# Reshaping a nanobody against a bacterial glutaredoxin

Our target, a bacterial glutaredoxin: MLFMKGTPDMPRCGFSAQTVACLRDAGAEFGAMDILPDPRIRQTLSAHSGWPTIPQLFIDGQLVGGCDIVTELHESGQLRELVKAAA

Our starting nanobody: QVQLVESGGGSVQAGGSLRLSCAASGYTSSIEAMAWFRQAPGKGDERVAVIDSRDGFANYADSVKGRFTISQDNAKNTVYLQMNSLKPEDTALYYCASEKQEAYGGVKRNWGQGTQVTVSS

Backbone model:
Amino acid sequence: MLFMKGTPDMPRCGFSAQTVACLRDAGAEFGAMDILPDPRIRQTLSAHSGWPTIPQLFIDGQLVGGCDIVTELHESGQLRELVKAAA
Amino acid sequence: QVQLVESGGGSVQAGGSLRLSCAASGYTSSIEAMAWFRQAPGKGDERVAVIDSRDGFANYADSVKGRFTISQDNAKNTVYLQMNSLKPEDTALYYCASEKQEAYGGVKRNWGQGTQVTVSS
């Protein structure tokens, strides 16, 4: 599950767009939640995860990270392994 | 390395207000969020507020919601904590932290030295 600004086909910020690009290039099938239409989504997410920035990627209910973390995992080949293991 | 210097602490009567400042210097491009923590005597640390340094989104501990406001001036690399309706239980050493996300819920922090806030009844 990816919490993001906008949707995967219409991202509303560069960090969300980059994260989607990494996930698609890694061959991931993922659900997404746009946090912009309802500010309670980000408020609840930030309280739950303990982290305020968007995007936030969860795999198997565990916070993996945002744009920089997903990008690093993708550049090392680890993102492809993570999305295969979760499938 | 990020250096953080707090100011604005002091003594006030219950119901009063204080505004804390935290000036950041050094390698500030690594900062993703800024937070305020407090440590009361005989208690553990509490993260009372956090702000996303890029878009200004803020979140608060339940103990301070509606009374404290975190804000930032990115041109000055400074974050503020406006504290209103202060109570004796708000007495603590207040300190700021810069935060950068690490994988799987980790957070790398750099800490300030702290500024004392004392609220008398």

The site spans the target's loop from G50 to I54, its strand from Q62 to G65, and neighbouring helices carrying R42, S46, D68 and I69. The nanobody approaches with its binding loops, CDR1, CDR2 and CDR3, and we number it sequentially rather than by an antibody scheme.

Every structure and binding outcome here is computed, not measured. Each design is built on, and compared with, the best so far, which we call the template.

## F to D at position 57, G to N at position 105

Predicted binding drops sharply, and no reliable complex emerges. In CDR2, F57 originally lies against the target's R42, Q43, S46 and P52, while G105 in CDR3 just grazes the target's L63. Aspartate probably cannot replace that broad aromatic face, though either change could be responsible.

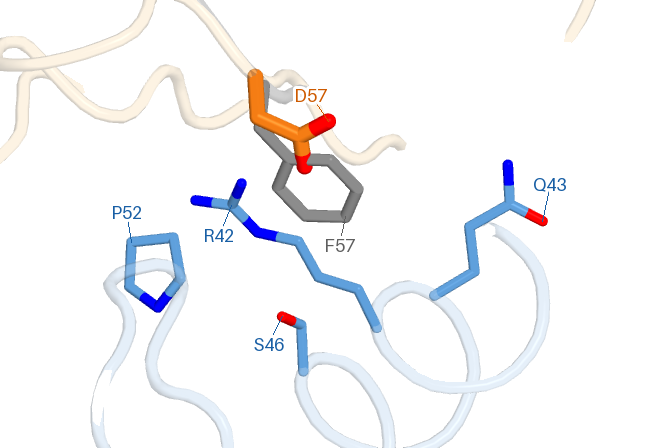
F to D at position 57 beside the target's R42, Q43, S46 and P52, with the old side chain gray, the new orange and target residues blue. Only one of the repeated predictions is pictured each time, with dashes for its possible hydrogen bonds; only those that persist from model to model count as bonds in the text.

## E to L at position 32, V to L at position 107

This pair yields a looser predicted binder. Both leucines, in CDR1 and CDR3, keep contact with the target's W51. Removing E32 relieves a like-charge encounter with the target's D68, but the binder's K100 loses its salt bridge to that residue. New contacts from the binder's A33 and N59 apparently do not compensate.

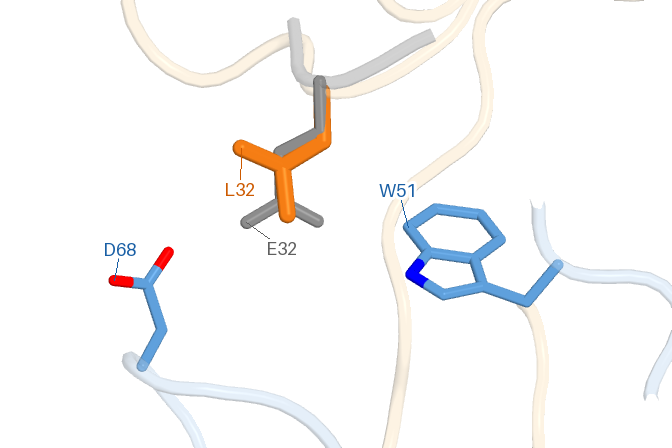
E to L at position 32, near the target's W51 and D68.

## D to K at position 55, Q to L at position 101, V to M at position 107

This variant is predicted to be far worse, with no dependable binding arrangement. Q101 and V107 in CDR3 both touch the target's W51 in the template, and D55 in CDR2 forms salt bridges with the target's K5 and R42. Putting lysine between those positive charges is the likeliest problem.

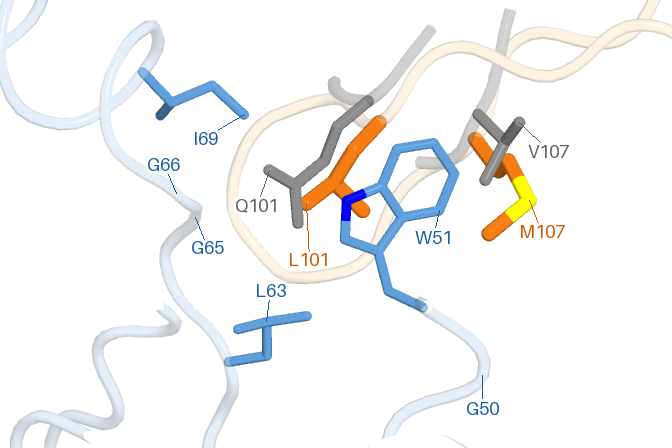
Q to L at position 101 and V to M at position 107, around the target's W51, L63 and G65.

## Q to L at position 101, V to I at position 107

Predicted binding improves, and this becomes the template. L101 gives up glutamine's hydrogen bond to the target's G66 backbone, but keeps W51 and G65 and reaches L63. I107 stays against the target's W51. Hydrophobic coverage seems worth more here than that bond, and leucine at 101 alone is unlikely to explain the previous failure.

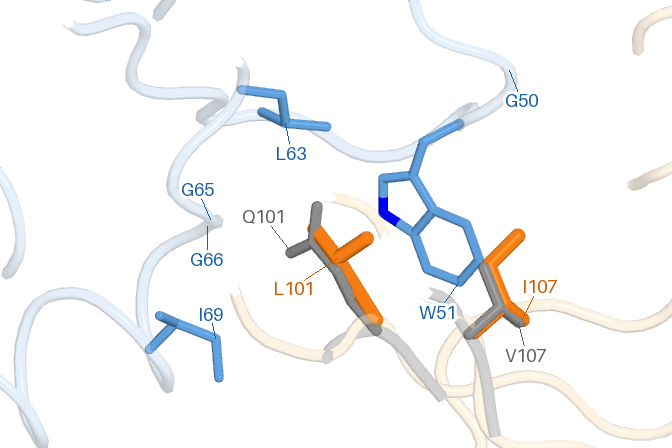
Q to L at position 101 and V to I at position 107, around the target's W51, L63, G65 and G66.

## E to Q at position 32, F to W at position 57

These changes yield a tighter predicted binder, and both carry forward. Q32 still touches the target's W51, and now hydrogen-bonds to D68 where glutamate brought a like charge. W57 covers the same target residues as phenylalanine, using a larger ring system. Both look helpful, but we cannot divide the credit.

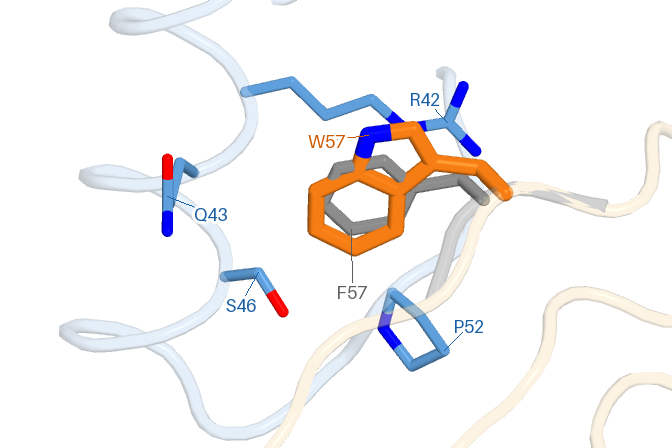
F to W at position 57, against the target's R42, Q43, S46 and P52.

## Q to Y at position 32, W to D at position 57

The prediction is much worse than for the template, and the nanobody finds no convincing placement. We have replaced both the hydrogen-bond partner of the target's D68 and the ring over its P52. Aspartate at 57 again accompanies a collapse, suggesting that opposite charge near the target's R42 cannot substitute for surface coverage.

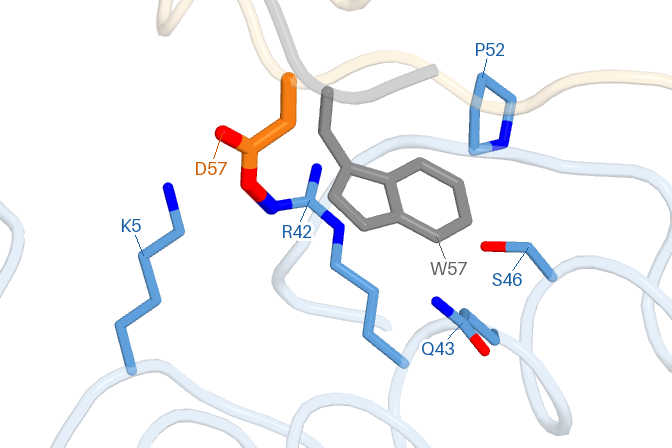
W to D at position 57, near the target's R42, Q43, S46 and P52.

## Q to I at position 32, G to R at position 105

Modelled binding falls steeply. I32 touches the target's W51 and T53 but cannot hydrogen-bond to D68. The template's G105 makes a backbone hydrogen bond with the target's L63; R105 makes no lasting contact, and the binder's Y104 loses its hold on V64. Glycine may permit a turn that keeps CDR3 against the strand.

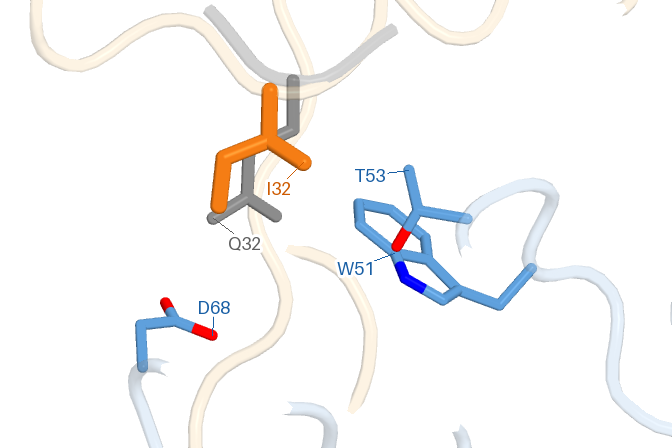
Q to I at position 32, beside the target's W51, T53 and D68.

## D to Y at position 55, W to M at position 57, A to W at position 103

Together these yield a far looser predicted binder, without a trustworthy complex. Tyrosine removes the charge facing the target's K5 and R42, methionine removes the ring over P52, and tryptophan adds bulk where CDR3's small A103 meets the target's I69. Any of these could contribute.

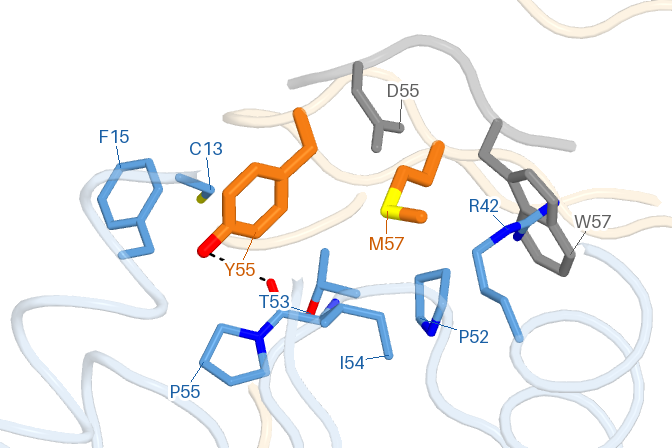
W to M at position 57 and D to Y at position 55, near the target's F15, R42 and P52.

## Q to A at position 32, W to F at position 57, L to P at position 101

This variant is expected to bind far less well. F57 preserves tryptophan's contacts, so suspicion falls mainly elsewhere. A32 loses the bond to the target's D68, and P101 loses L63 and G65, leaving each with only W51. Proline may also constrain CDR3 awkwardly.

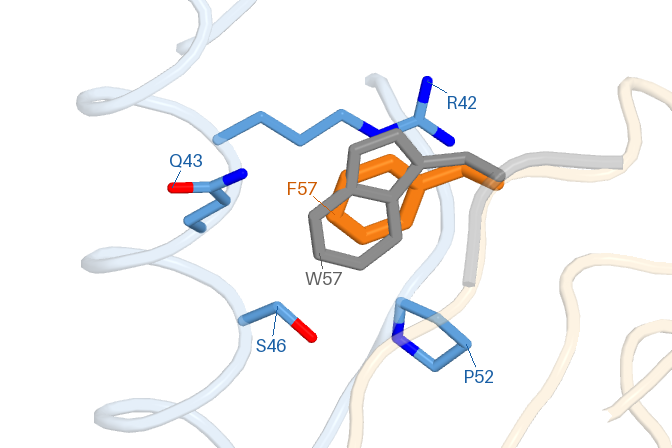
W to F at position 57, against the target's R42, Q43, S46 and P52.

## Q to Y at position 32, D to S at position 52, W to Y at position 57

Predicted binding is greatly reduced. Y32 touches the target's W51 and D68 without the hydrogen bond. In CDR2, S52 trades the salt bridge with the target's R42 for contact with P52 and a hydrogen bond to T53. Y57 keeps the target's R42 and bonds to the Q43 backbone, but leaves S46 and P52. The new hydrogen bonds seem a poor exchange.

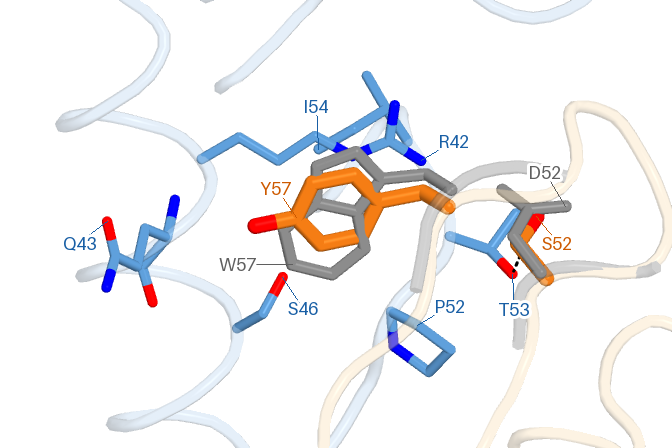
W to Y at position 57 and D to S at position 52, around the target's R42, Q43, P52 and T53.

## R to F at position 54, D to W at position 55, G to M at position 105

These give a much looser predicted binder, with no credible docking. The template's R54, in CDR2, rests on the target's F15, which a ring might suit. But we also remove D55's salt bridges and the glycine beside the target's L63, both plausible causes.

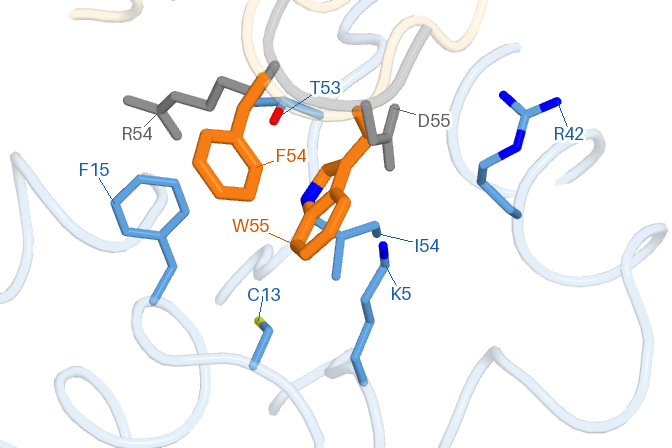
D to W at position 55 and R to F at position 54, near the target's K5, F15 and R42.

## E to L at position 102, A to L at position 103, Y to W at position 104

This CDR3 variant is predicted to bind better, and becomes the template. L103 extends alanine's contact with the target's I69 to V64 and L73. W104 retains the contact and backbone hydrogen bond with the target's V64, and adds Q62 and L82. L102, like glutamate, only brushes the target. Fuller coverage of this hydrophobic patch probably explains the gain.

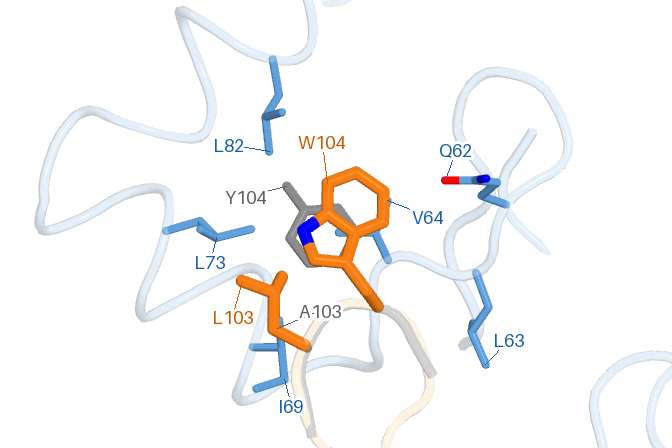
Y to W at position 104 and A to L at position 103, against the target's Q62, V64, I69, L73 and L82.

## M to I at position 34, R to Y at position 54

Predicted binding is essentially unchanged, so we keep the template. Position 34, in CDR1, stays clear of the target either way. Y54 rests on the target's F15 as arginine does, suggesting that this contact needs no positive charge. The binder's A33 slips off the target's W51 at no evident cost.

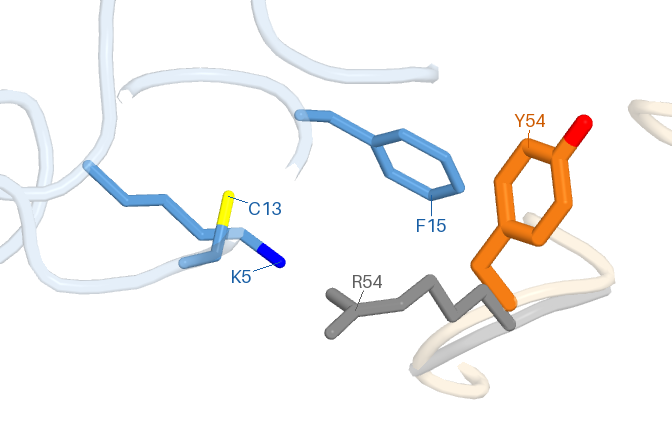
R to Y at position 54, near the target's K5, C13 and F15.

## L to R at position 101, W to Q at position 104

This pair yields a far looser binder in the prediction. R101 keeps the target's W51 and L63 but loses G65. Q104 lets go altogether, and the binder's L103 leaves the target's V64. Polar side chains appear ill suited to this largely hydrophobic surface.

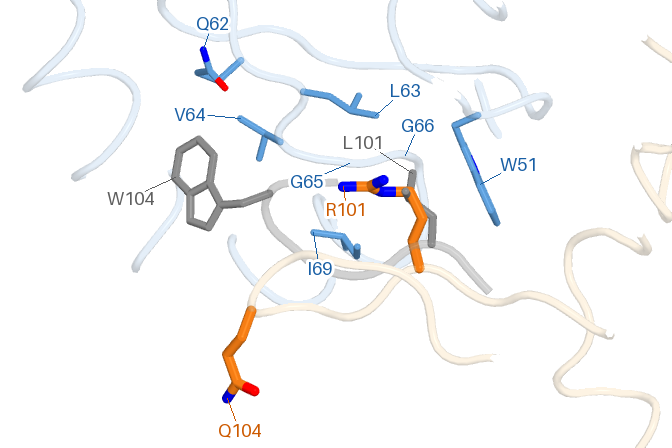
L to R at position 101 and W to Q at position 104, around the target's W51, Q62, L63 and V64.

## L to T at position 101, L to F at position 103

The computed outcome is far worse than the template's. The shorter T101 retains only the target's W51. F103 keeps the target's I69 and L73, but exchanges V64 for the acidic E72. Both changes withdraw from the strand, which may explain the loss.

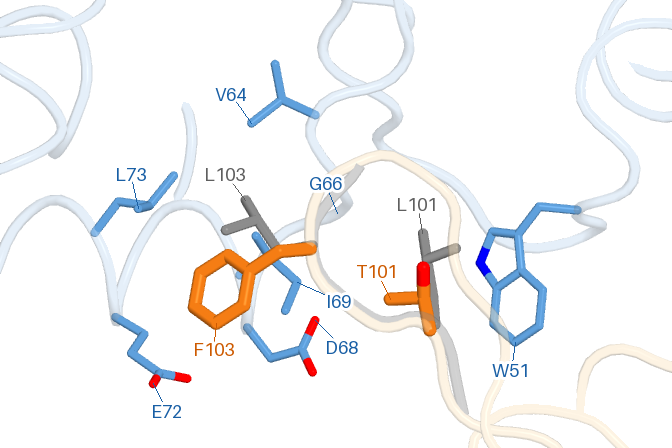
L to T at position 101 and L to F at position 103, near the target's W51, V64, I69, E72 and L73.

## V to A at position 50, L to F at position 101

Predicted binding declines sharply. In CDR2, A50 loses valine's contact with the target's P52. F101 moves from the target's L63 and G65 toward P52 and T53. It still touches W51, but the binder's Q32, A33 and E99 no longer do. Despite new hydrogen bonds elsewhere, the larger ring may disrupt the fit around W51.

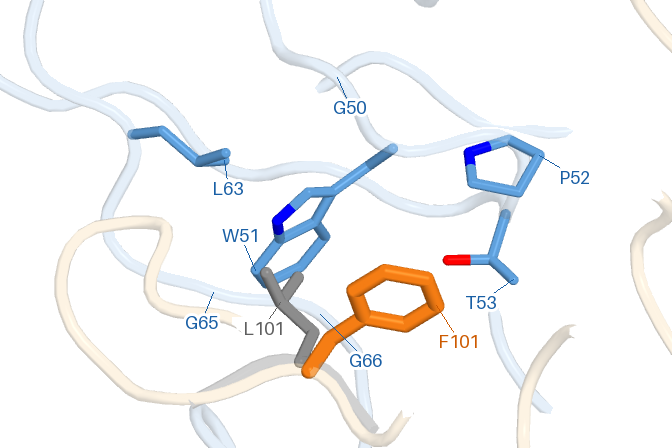
L to F at position 101, among the target's W51, P52, T53, L63 and G65.

## D to I at position 52, D to Y at position 55

These changes yield a far looser predicted binder, with no settled position on the target. Both CDR2 aspartates bridge to the target's R42 in the template, and D55 also reaches K5. Neutral replacements presumably leave those charges without partners.

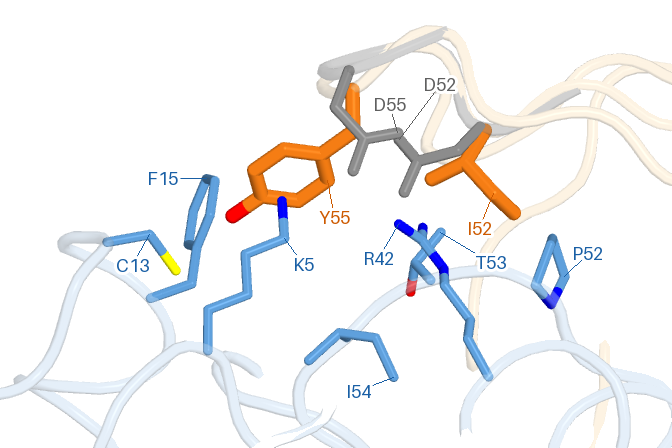
D to Y at position 55 and D to I at position 52, laid onto the template's pose near the target's K5 and R42.

## What this target wants

The best design overall is our last template: QVQLVESGGGSVQAGGSLRLSCAASGYTSSIQAMAWFRQAPGKGDERVAVIDSRDGWANYADSVKGRFTISQDNAKNTVYLQMNSLKPEDTALYYCASEKLLLWGGIKRNWGQGTQVTVSS

It carries Q32, W57, L101, L102, L103, W104 and I107. It is predicted to bind far better than the start, with a confidently modelled interface.

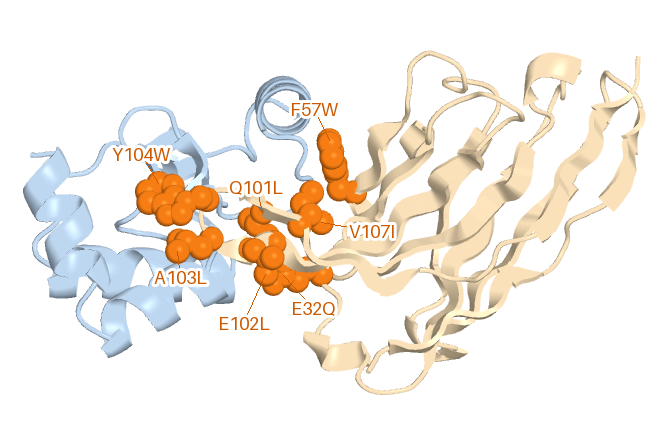
The final complex, target pale blue and binder pale orange, with side chains that differ from the start as orange spheres.

Most changes come in groups, so individual preferences are inferences. The predictions favor surrounding the target's W51 with leucine at binder position 101, isoleucine at 107, and glutamine at 32, which also hydrogen-bonds to the target's D68. They favor leucine at 103 and tryptophan at 104 over the target's hydrophobic patch around V64, with glycine kept at 105.

In CDR2, they favor aspartates at 52 and 55 facing the target's R42 and K5, with valine at 50 and tryptophan at 57 covering its P52. Position 54 appears more forgiving.

They argue against removing those aspartates, putting an acid at 57, making 104 small and polar, or giving 101 a side chain that is short, charged or aromatic.